The starting design is a nanobody of 114 residues, set against one face of an ACT domain-containing protein from an Oscillospiraceae bacterium. All structures and outcomes here are computed, and none has been tested at the bench.

Target sequence: MFVKQVSVFLENKAGKLGNITGILRKEKIDIRAFSIADTTEFGILRLIVKEPERAVDVLRNADMTAQLNEVLVAVMPDKIGSFDEVVRPICEAGIDIKYLYSFIGEKEATGRIAICADDMKKAYAVLKEHGCEISEQEDI

Starting nanobody: QVQLVETGGGLVQPGGSLRLSCTASGFTFSNYFMTWYRQAPGKQRELVAVIFPDPDVTNYTDSVRGRFTISRDNTKNMVYLQMNSLKPEDTAVYYCNVEESRSWGQGTQVTVSS

In silico complex, binder last:
């Protein structure tokens, strides 16, 4: 049903993001999707990886603040209106989307987006009723 | 609408303790990280602490690490800041906030003086 997202606290100091990416590279953890939510003082780095539990362990062992969260991953055909076809059913159901972001380096004529919403189970049901393809953790 | 109400500030001697509380409403509290900021007169607002939806996941700015503890009660929509070993440089108005919110409460004044 849901995919595990890694959320990492970033201080807005030079080199902090590079430290995180360097740790993940050294541990051979491939980043499938990412997003940064930023404020005036800090940010939250959001990552989709194949091994989310190992990624959190690796980051915590390096004294980073990290956690797992659940997100929906919707498959989006590469055509005009596909984004609206995913987003509109959720919005019409009265569900607030808190954030979303795309996957990196898709080779096919399809894309994937990660979605966090206020009511995740209802958002899942709405997307399934609309015929949207939803990725599972093993599909990452 | 997001609403944030800070309480628990006051006057305290150096080395003393205070516990700040933040009541949050207008959003699904348990889904968001929460923060404490502070602002001293004539200075920019600075980050103090952050707590993730998992209450065990926290972080602090260097100047308060080991002295301040952020916590949350997801059943009461409350965020707390336990401040121990207070110093004069901790004097400020303290604010809580939620990710993506541009709404601020009035804050609560903490004054540390001998």

Numbering is sequential along each chain and follows no antibody scheme. The nanobody covers a hydrophobic patch formed by the target's F9, F42 and I44, using F33 and T35 from CDR1, V50, F52 and N59 from CDR2, and Y37 and L47 from the framework. Around this patch, binder N31, D54 and N59 hydrogen-bond to target D118, Q67 and T65 respectively. Binder D62 forms a salt bridge with target K13, and binder E99, in CDR3, forms one with target R46.

Each variant carries substitutions in the nanobody and is compared with the parent, the best design up to that point.

The first variant combines V57S with R102D. In the parent, V57 rests against target Q67, while R102 has no lasting contact. In the prediction, the pair seems to leave affinity intact, and the parent stays. S57 hydrogen-bonds to target R60, binder D54 gains a salt bridge with the same arginine, and D102 makes no stable contact. The new polar contacts bring no net gain in this combination.

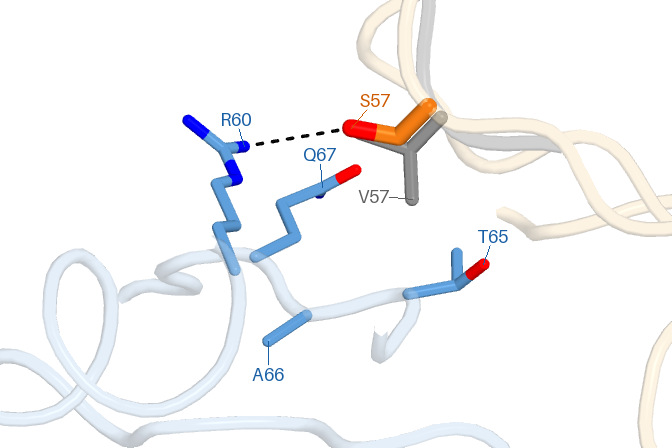
V57S beside target R60, T65, A66 and Q67, with the old side chain gray, the new one orange and target residues blue. Throughout, dashed lines are the polar contacts of just the one model drawn; the discussion ignores those that don't recur across predictions.

Next come T35R and F52L. T35 touches target F42, and the F52 ring lies across target S7, F9, I44, T65 and Q67. This variant will presumably show weaker predicted binding than the parent, and it is dropped. It has no reliable pose, so its contacts cannot be read. A long, charged arginine may fit poorly against F42, and leucine may cover less surface than the ring.

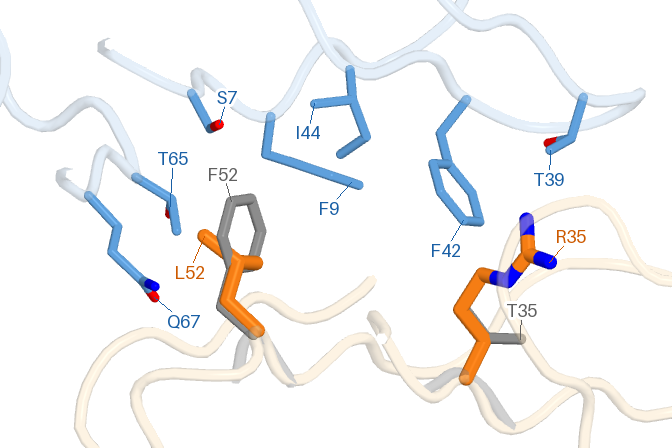
F52L and T35R overlaid on the parent's pose, with target S7, F9, F42, I44, T65 and Q67.

F52L is then paired with E99K, which reverses the charge that bridges to target R46. With both introduced, the predicted verdict for binding is impairment, and the parent is retained. Again the placement is uncertain. Lysine could be repelled by R46, but the missing ring is an equally plausible cause.

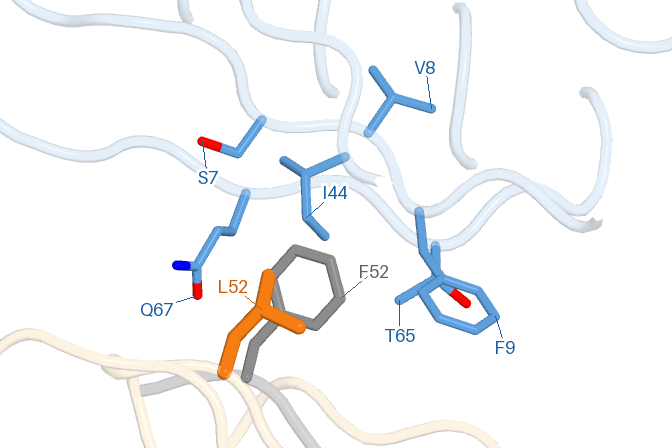
F52L among target S7, F9, I44, T65 and Q67.

Another variant joins F52L to V57N, changing two CDR2 residues that touch target Q67. By the model, this probably impairs binding, so neither is kept. No dependable pose emerges. F52L has now fared poorly with three different partners, which casts suspicion on it, although it has not been tried alone.

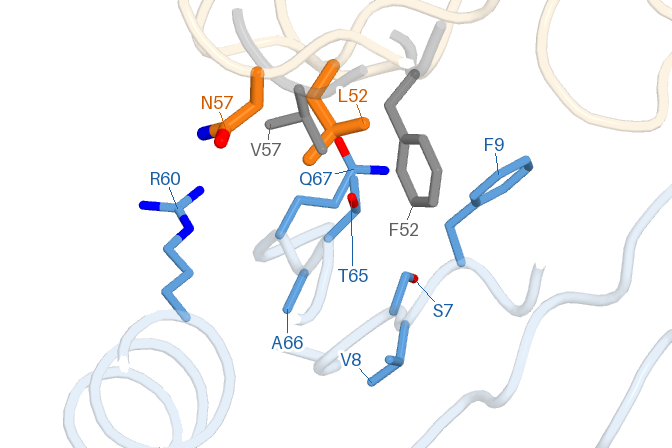
F52L and V57N near target F9, R60, T65 and Q67.

Y32W and D54K follow. Y32 leans on target K98, and D54 hydrogen-bonds to target Q67 through its backbone. The predicted affinity, set against the parent, comes out even, and the parent stands. W32 contacts target K98 and Y99, and binder T28 gains a bond to the backbone of target D118. K54 keeps the backbone bond but brings a positive charge near target R60, while binder Y37, L47 and N59 lose some packing. The gains and losses may simply cancel.

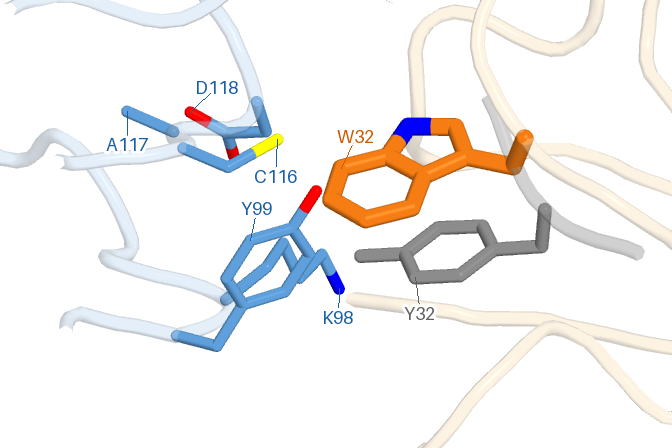
Y32W with target K98, Y99 and D118.

The next pair is N31Q and T35R. N31 bonds to the backbone of target D118, and T35 sits against target F42. In this variant the modelled interaction is weakened, and the parent continues. The pose is too uncertain to interpret. Both variants containing R35 have lost ground, suggesting that arginine does not suit this spot, though the longer glutamine could also upset the bond to D118.

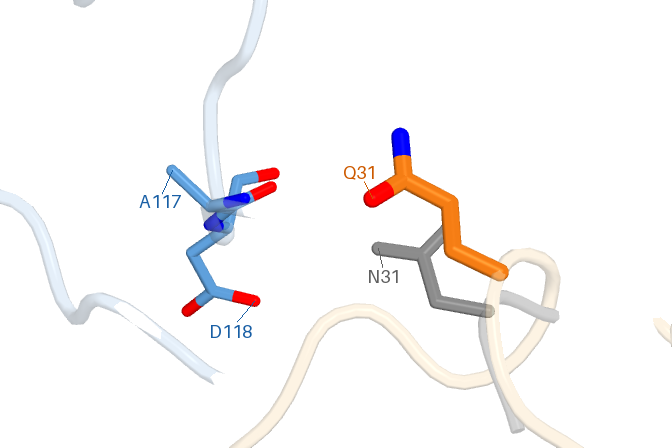
N31Q next to target A117 and D118.

N31Y with F52S replaces the asparagine that bonds to target D118 and the ring that spans target F9 and I44. Together they seem to diminish predicted affinity and are set aside. The model cannot place this variant with confidence. Serine would leave much of the ring's space empty, and tyrosine may not reproduce the asparagine's bond.

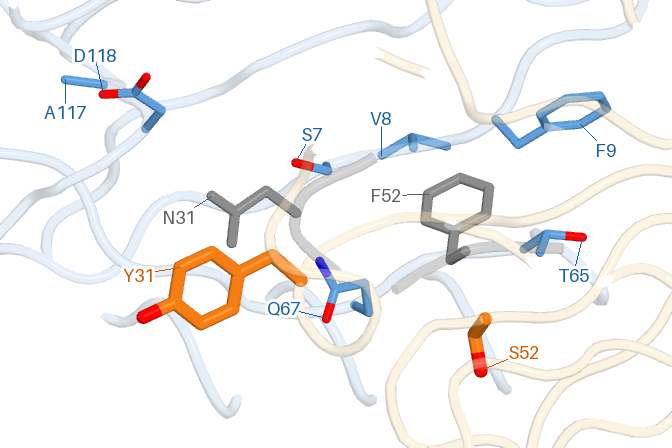
F52S and N31Y, shown with target S7, F9, T65, Q67 and D118.

V50S and N59L alter two residues that touch target F9, with N59 also contacting and hydrogen-bonding to target T65. The variant is expected to bind more weakly than the parent and is not carried forward. It too lacks a trustworthy pose. Serine offers F9 less nonpolar surface, and leucine has no polar group for T65, so either could be responsible.

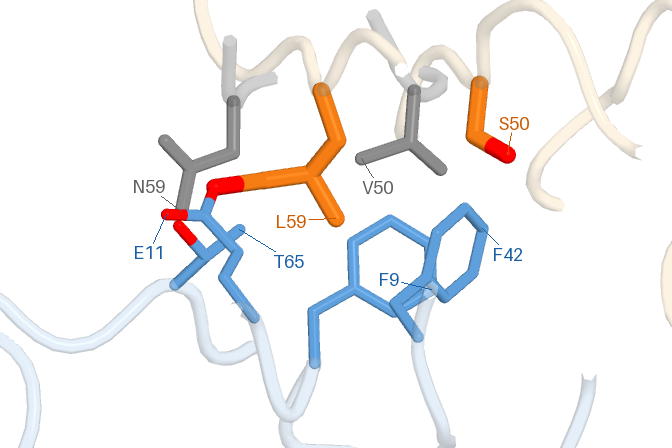
N59L and V50S around target F9, E11, F42 and T65.

F33Y is then tried with P53E. F33 lies against target F42 and I44, whereas P53 only grazes target Q67 and N69. With these introduced, the predicted verdict is a large improvement, and the variant becomes the parent. Y33 preserves the aromatic packing, and E53 hydrogen-bonds to both Q67 and N69. Binder E99 gives up target R46 and now pairs with target K98. Proline has no polar side chain to offer the two target amides, while glutamate can accept hydrogen bonds from both. That is a likely source of the gain, although Y33 may share the credit.

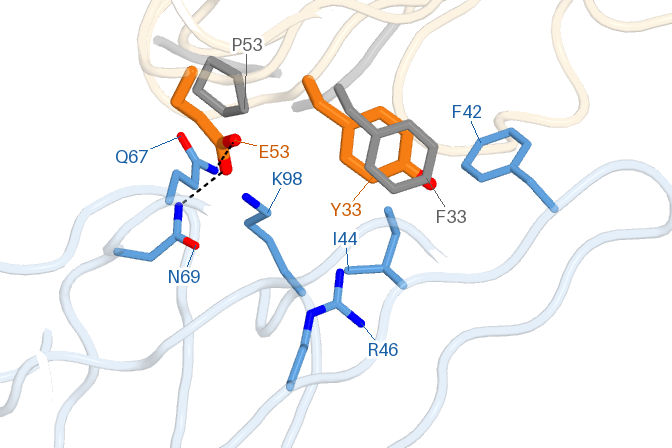
F33Y and P53E with target F42, I44, R46, Q67, N69 and K98.

Y32F and E99D are made on this new parent, where Y32 touches target K98 and hydrogen-bonds to target D118, and E99 bridges to K98. The pair probably makes no difference to predicted binding, so the parent is unchanged. F32 still rests on K98, and D99 maintains the salt bridge. The bonds from binder positions 31 and 32 to D118 disappear, while binder E100 gains contact with target A37. Those bonds appear dispensable here.

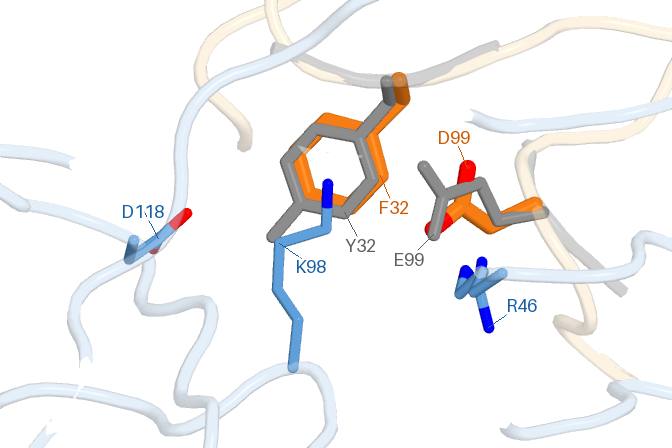
Y32F and E99D near target R46, K98 and D118.

E53P with E100N changes the glutamate bonded to target Q67 and N69, along with a CDR3 residue that just brushes target T39. Its computed affinity comes out behind the parent's, and the variant is discarded. P53 rests on Q67 without the hydrogen bonds, N100 remains marginal, and binder E99 regains target R46. Since Y33 is still present and position 100 makes so little contact, the result supports a real contribution from E53.

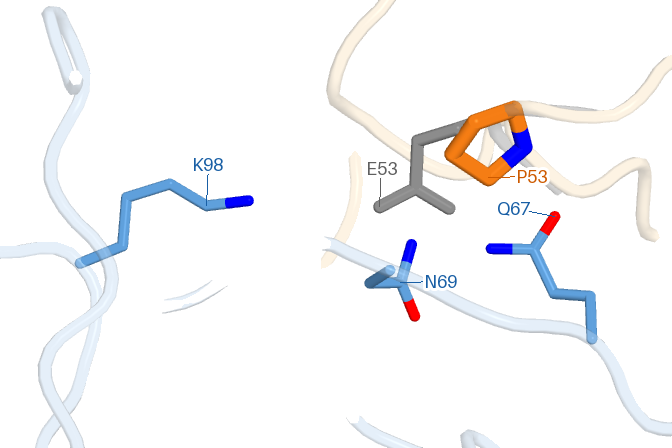
E53P facing target Q67, N69 and K98.

Y32D and D54G come next, replacing the ring against target K98 and the aspartate whose backbone bonds to target Q67. The modelled interaction is greatly weakened, and the parent stays. D32 forms a salt bridge with K98, but G54 hardly reaches Q67. Binder E53 loses its bond to Q67, and binder N31 loses its bonds to K98 and target D118. Lysine at 54 kept the backbone bond, so glycine's flexibility may be loosening CDR2. D32 may also be repelled by D118. Either way, a new salt bridge does not guarantee a better design.

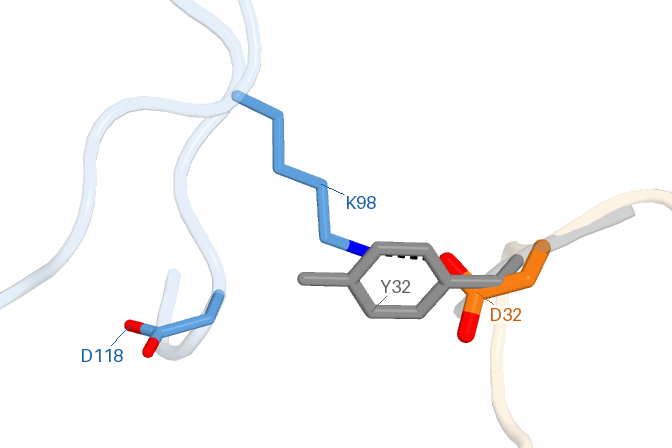
Y32D with target K98 and D118.

T28P is combined with F52H. In the parent, T28 bonds to target D118 through both backbone and side chain, and F52 covers target S7, F9, I44 and Q67. These substitutions seem to diminish predicted affinity sharply, and neither is kept. There is no credible pose to inspect. Proline lacks both a backbone NH and a hydroxyl, and histidine, though aromatic, may be too polar for F9 and I44.

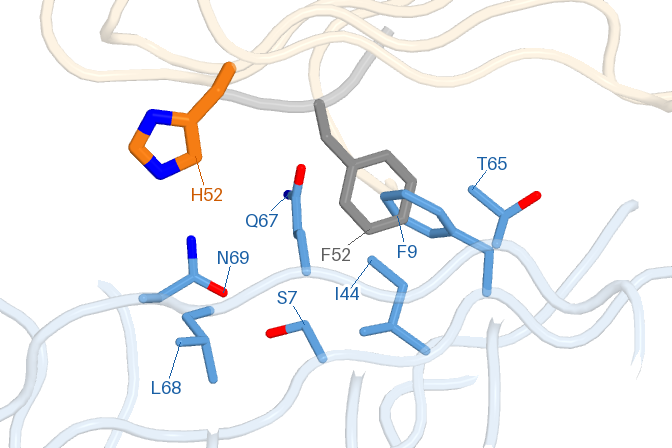
F52H among target S7, F9, I44, T65 and Q67.

Y32R and T35S change the tyrosine touching target K98 and D118 and the threonine touching target F42. This variant is expected to bind on par with the parent, which remains in place. R32 lies along K98 despite their like charges and forms a salt bridge with D118. S35 has no persistent contact, and binder D62 loses both its bridge to target K13 and its unfavorable approach to target E11. Position 32 seems to accept a long side chain with or without a ring, and position 35 seems to tolerate a smaller one.

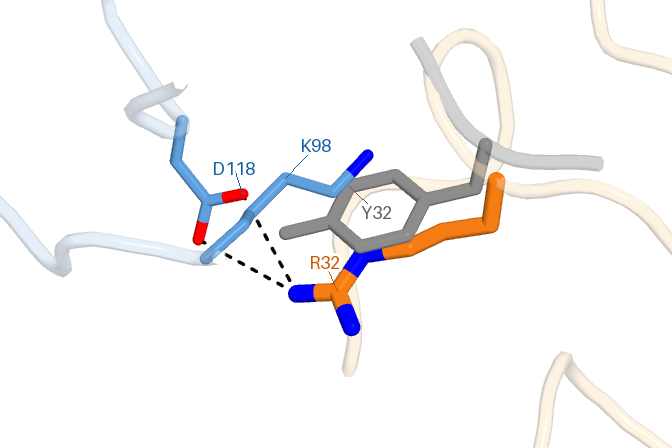
Y32R alongside target K98 and D118.

V57S returns, now with E100G. V57 leans on target Q67, and E100 skims target T39. With both introduced, the predicted verdict is improvement, and this variant becomes the parent. S57 hydrogen-bonds to target R60 and the backbone of target A66, while G100 makes no lasting contact. Binder D54 gains a salt bridge with R60, E53 adds a backbone bond to Q67, and F52 reaches target T65, though Y32 loses its bond to target D118. CDR2 appears more closely fitted. Because V57S brought no gain alongside R102D, the benefit may depend on the new background or on E100G.

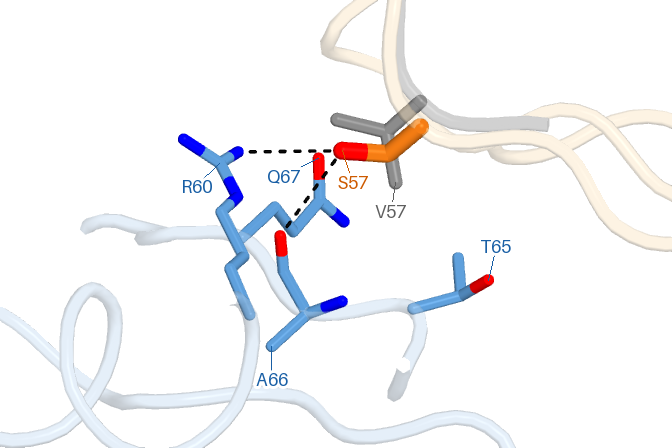
V57S with target R60, T65, A66 and Q67.

The best design overall carries F33Y, P53E, V57S and E100G. It is predicted to bind far better than the starting nanobody, with moderate confidence in the modelled interface.

Final nanobody: QVQLVETGGGLVQPGGSLRLSCTASGFTFSNYYMTWYRQAPGKQRELVAVIFEDPDSTNYTDSVRGRFTISRDNTKNMVYLQMNSLKPEDTAVYYCNVEGSRSWGQGTQVTVSS

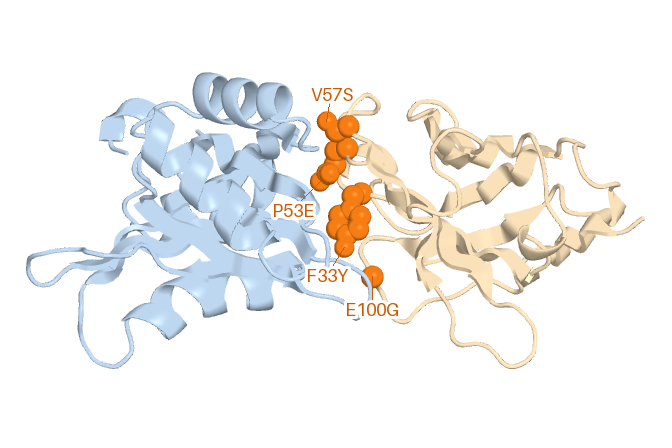
The final complex, with the target pale blue, the binder pale orange and the side chains that differ from the start as orange spheres.

For this target, the predictions favor a nonpolar cover over F9, F42 and I44: an aromatic ring at binder position 33, phenylalanine at 52, and support from L47, V50 and a small residue at 35. Beside it, they favor a polar CDR2. Binder E53 engages target Q67 and N69, D54 and S57 engage target R60, S57 also reaches the backbone of target A66, and N59 bonds to target T65. Target K98 is served by a large side chain at binder position 32, where tyrosine, phenylalanine, tryptophan and arginine all appear acceptable, and by an acidic residue at 99.

The predictions argue against leucine, serine or histidine at binder position 52, arginine at 35, proline at 53, Y32D with D54G, and V50S with N59L. Each was tried only as part of a pair, so the warning is firmest where the pattern repeats, above all for replacing F52.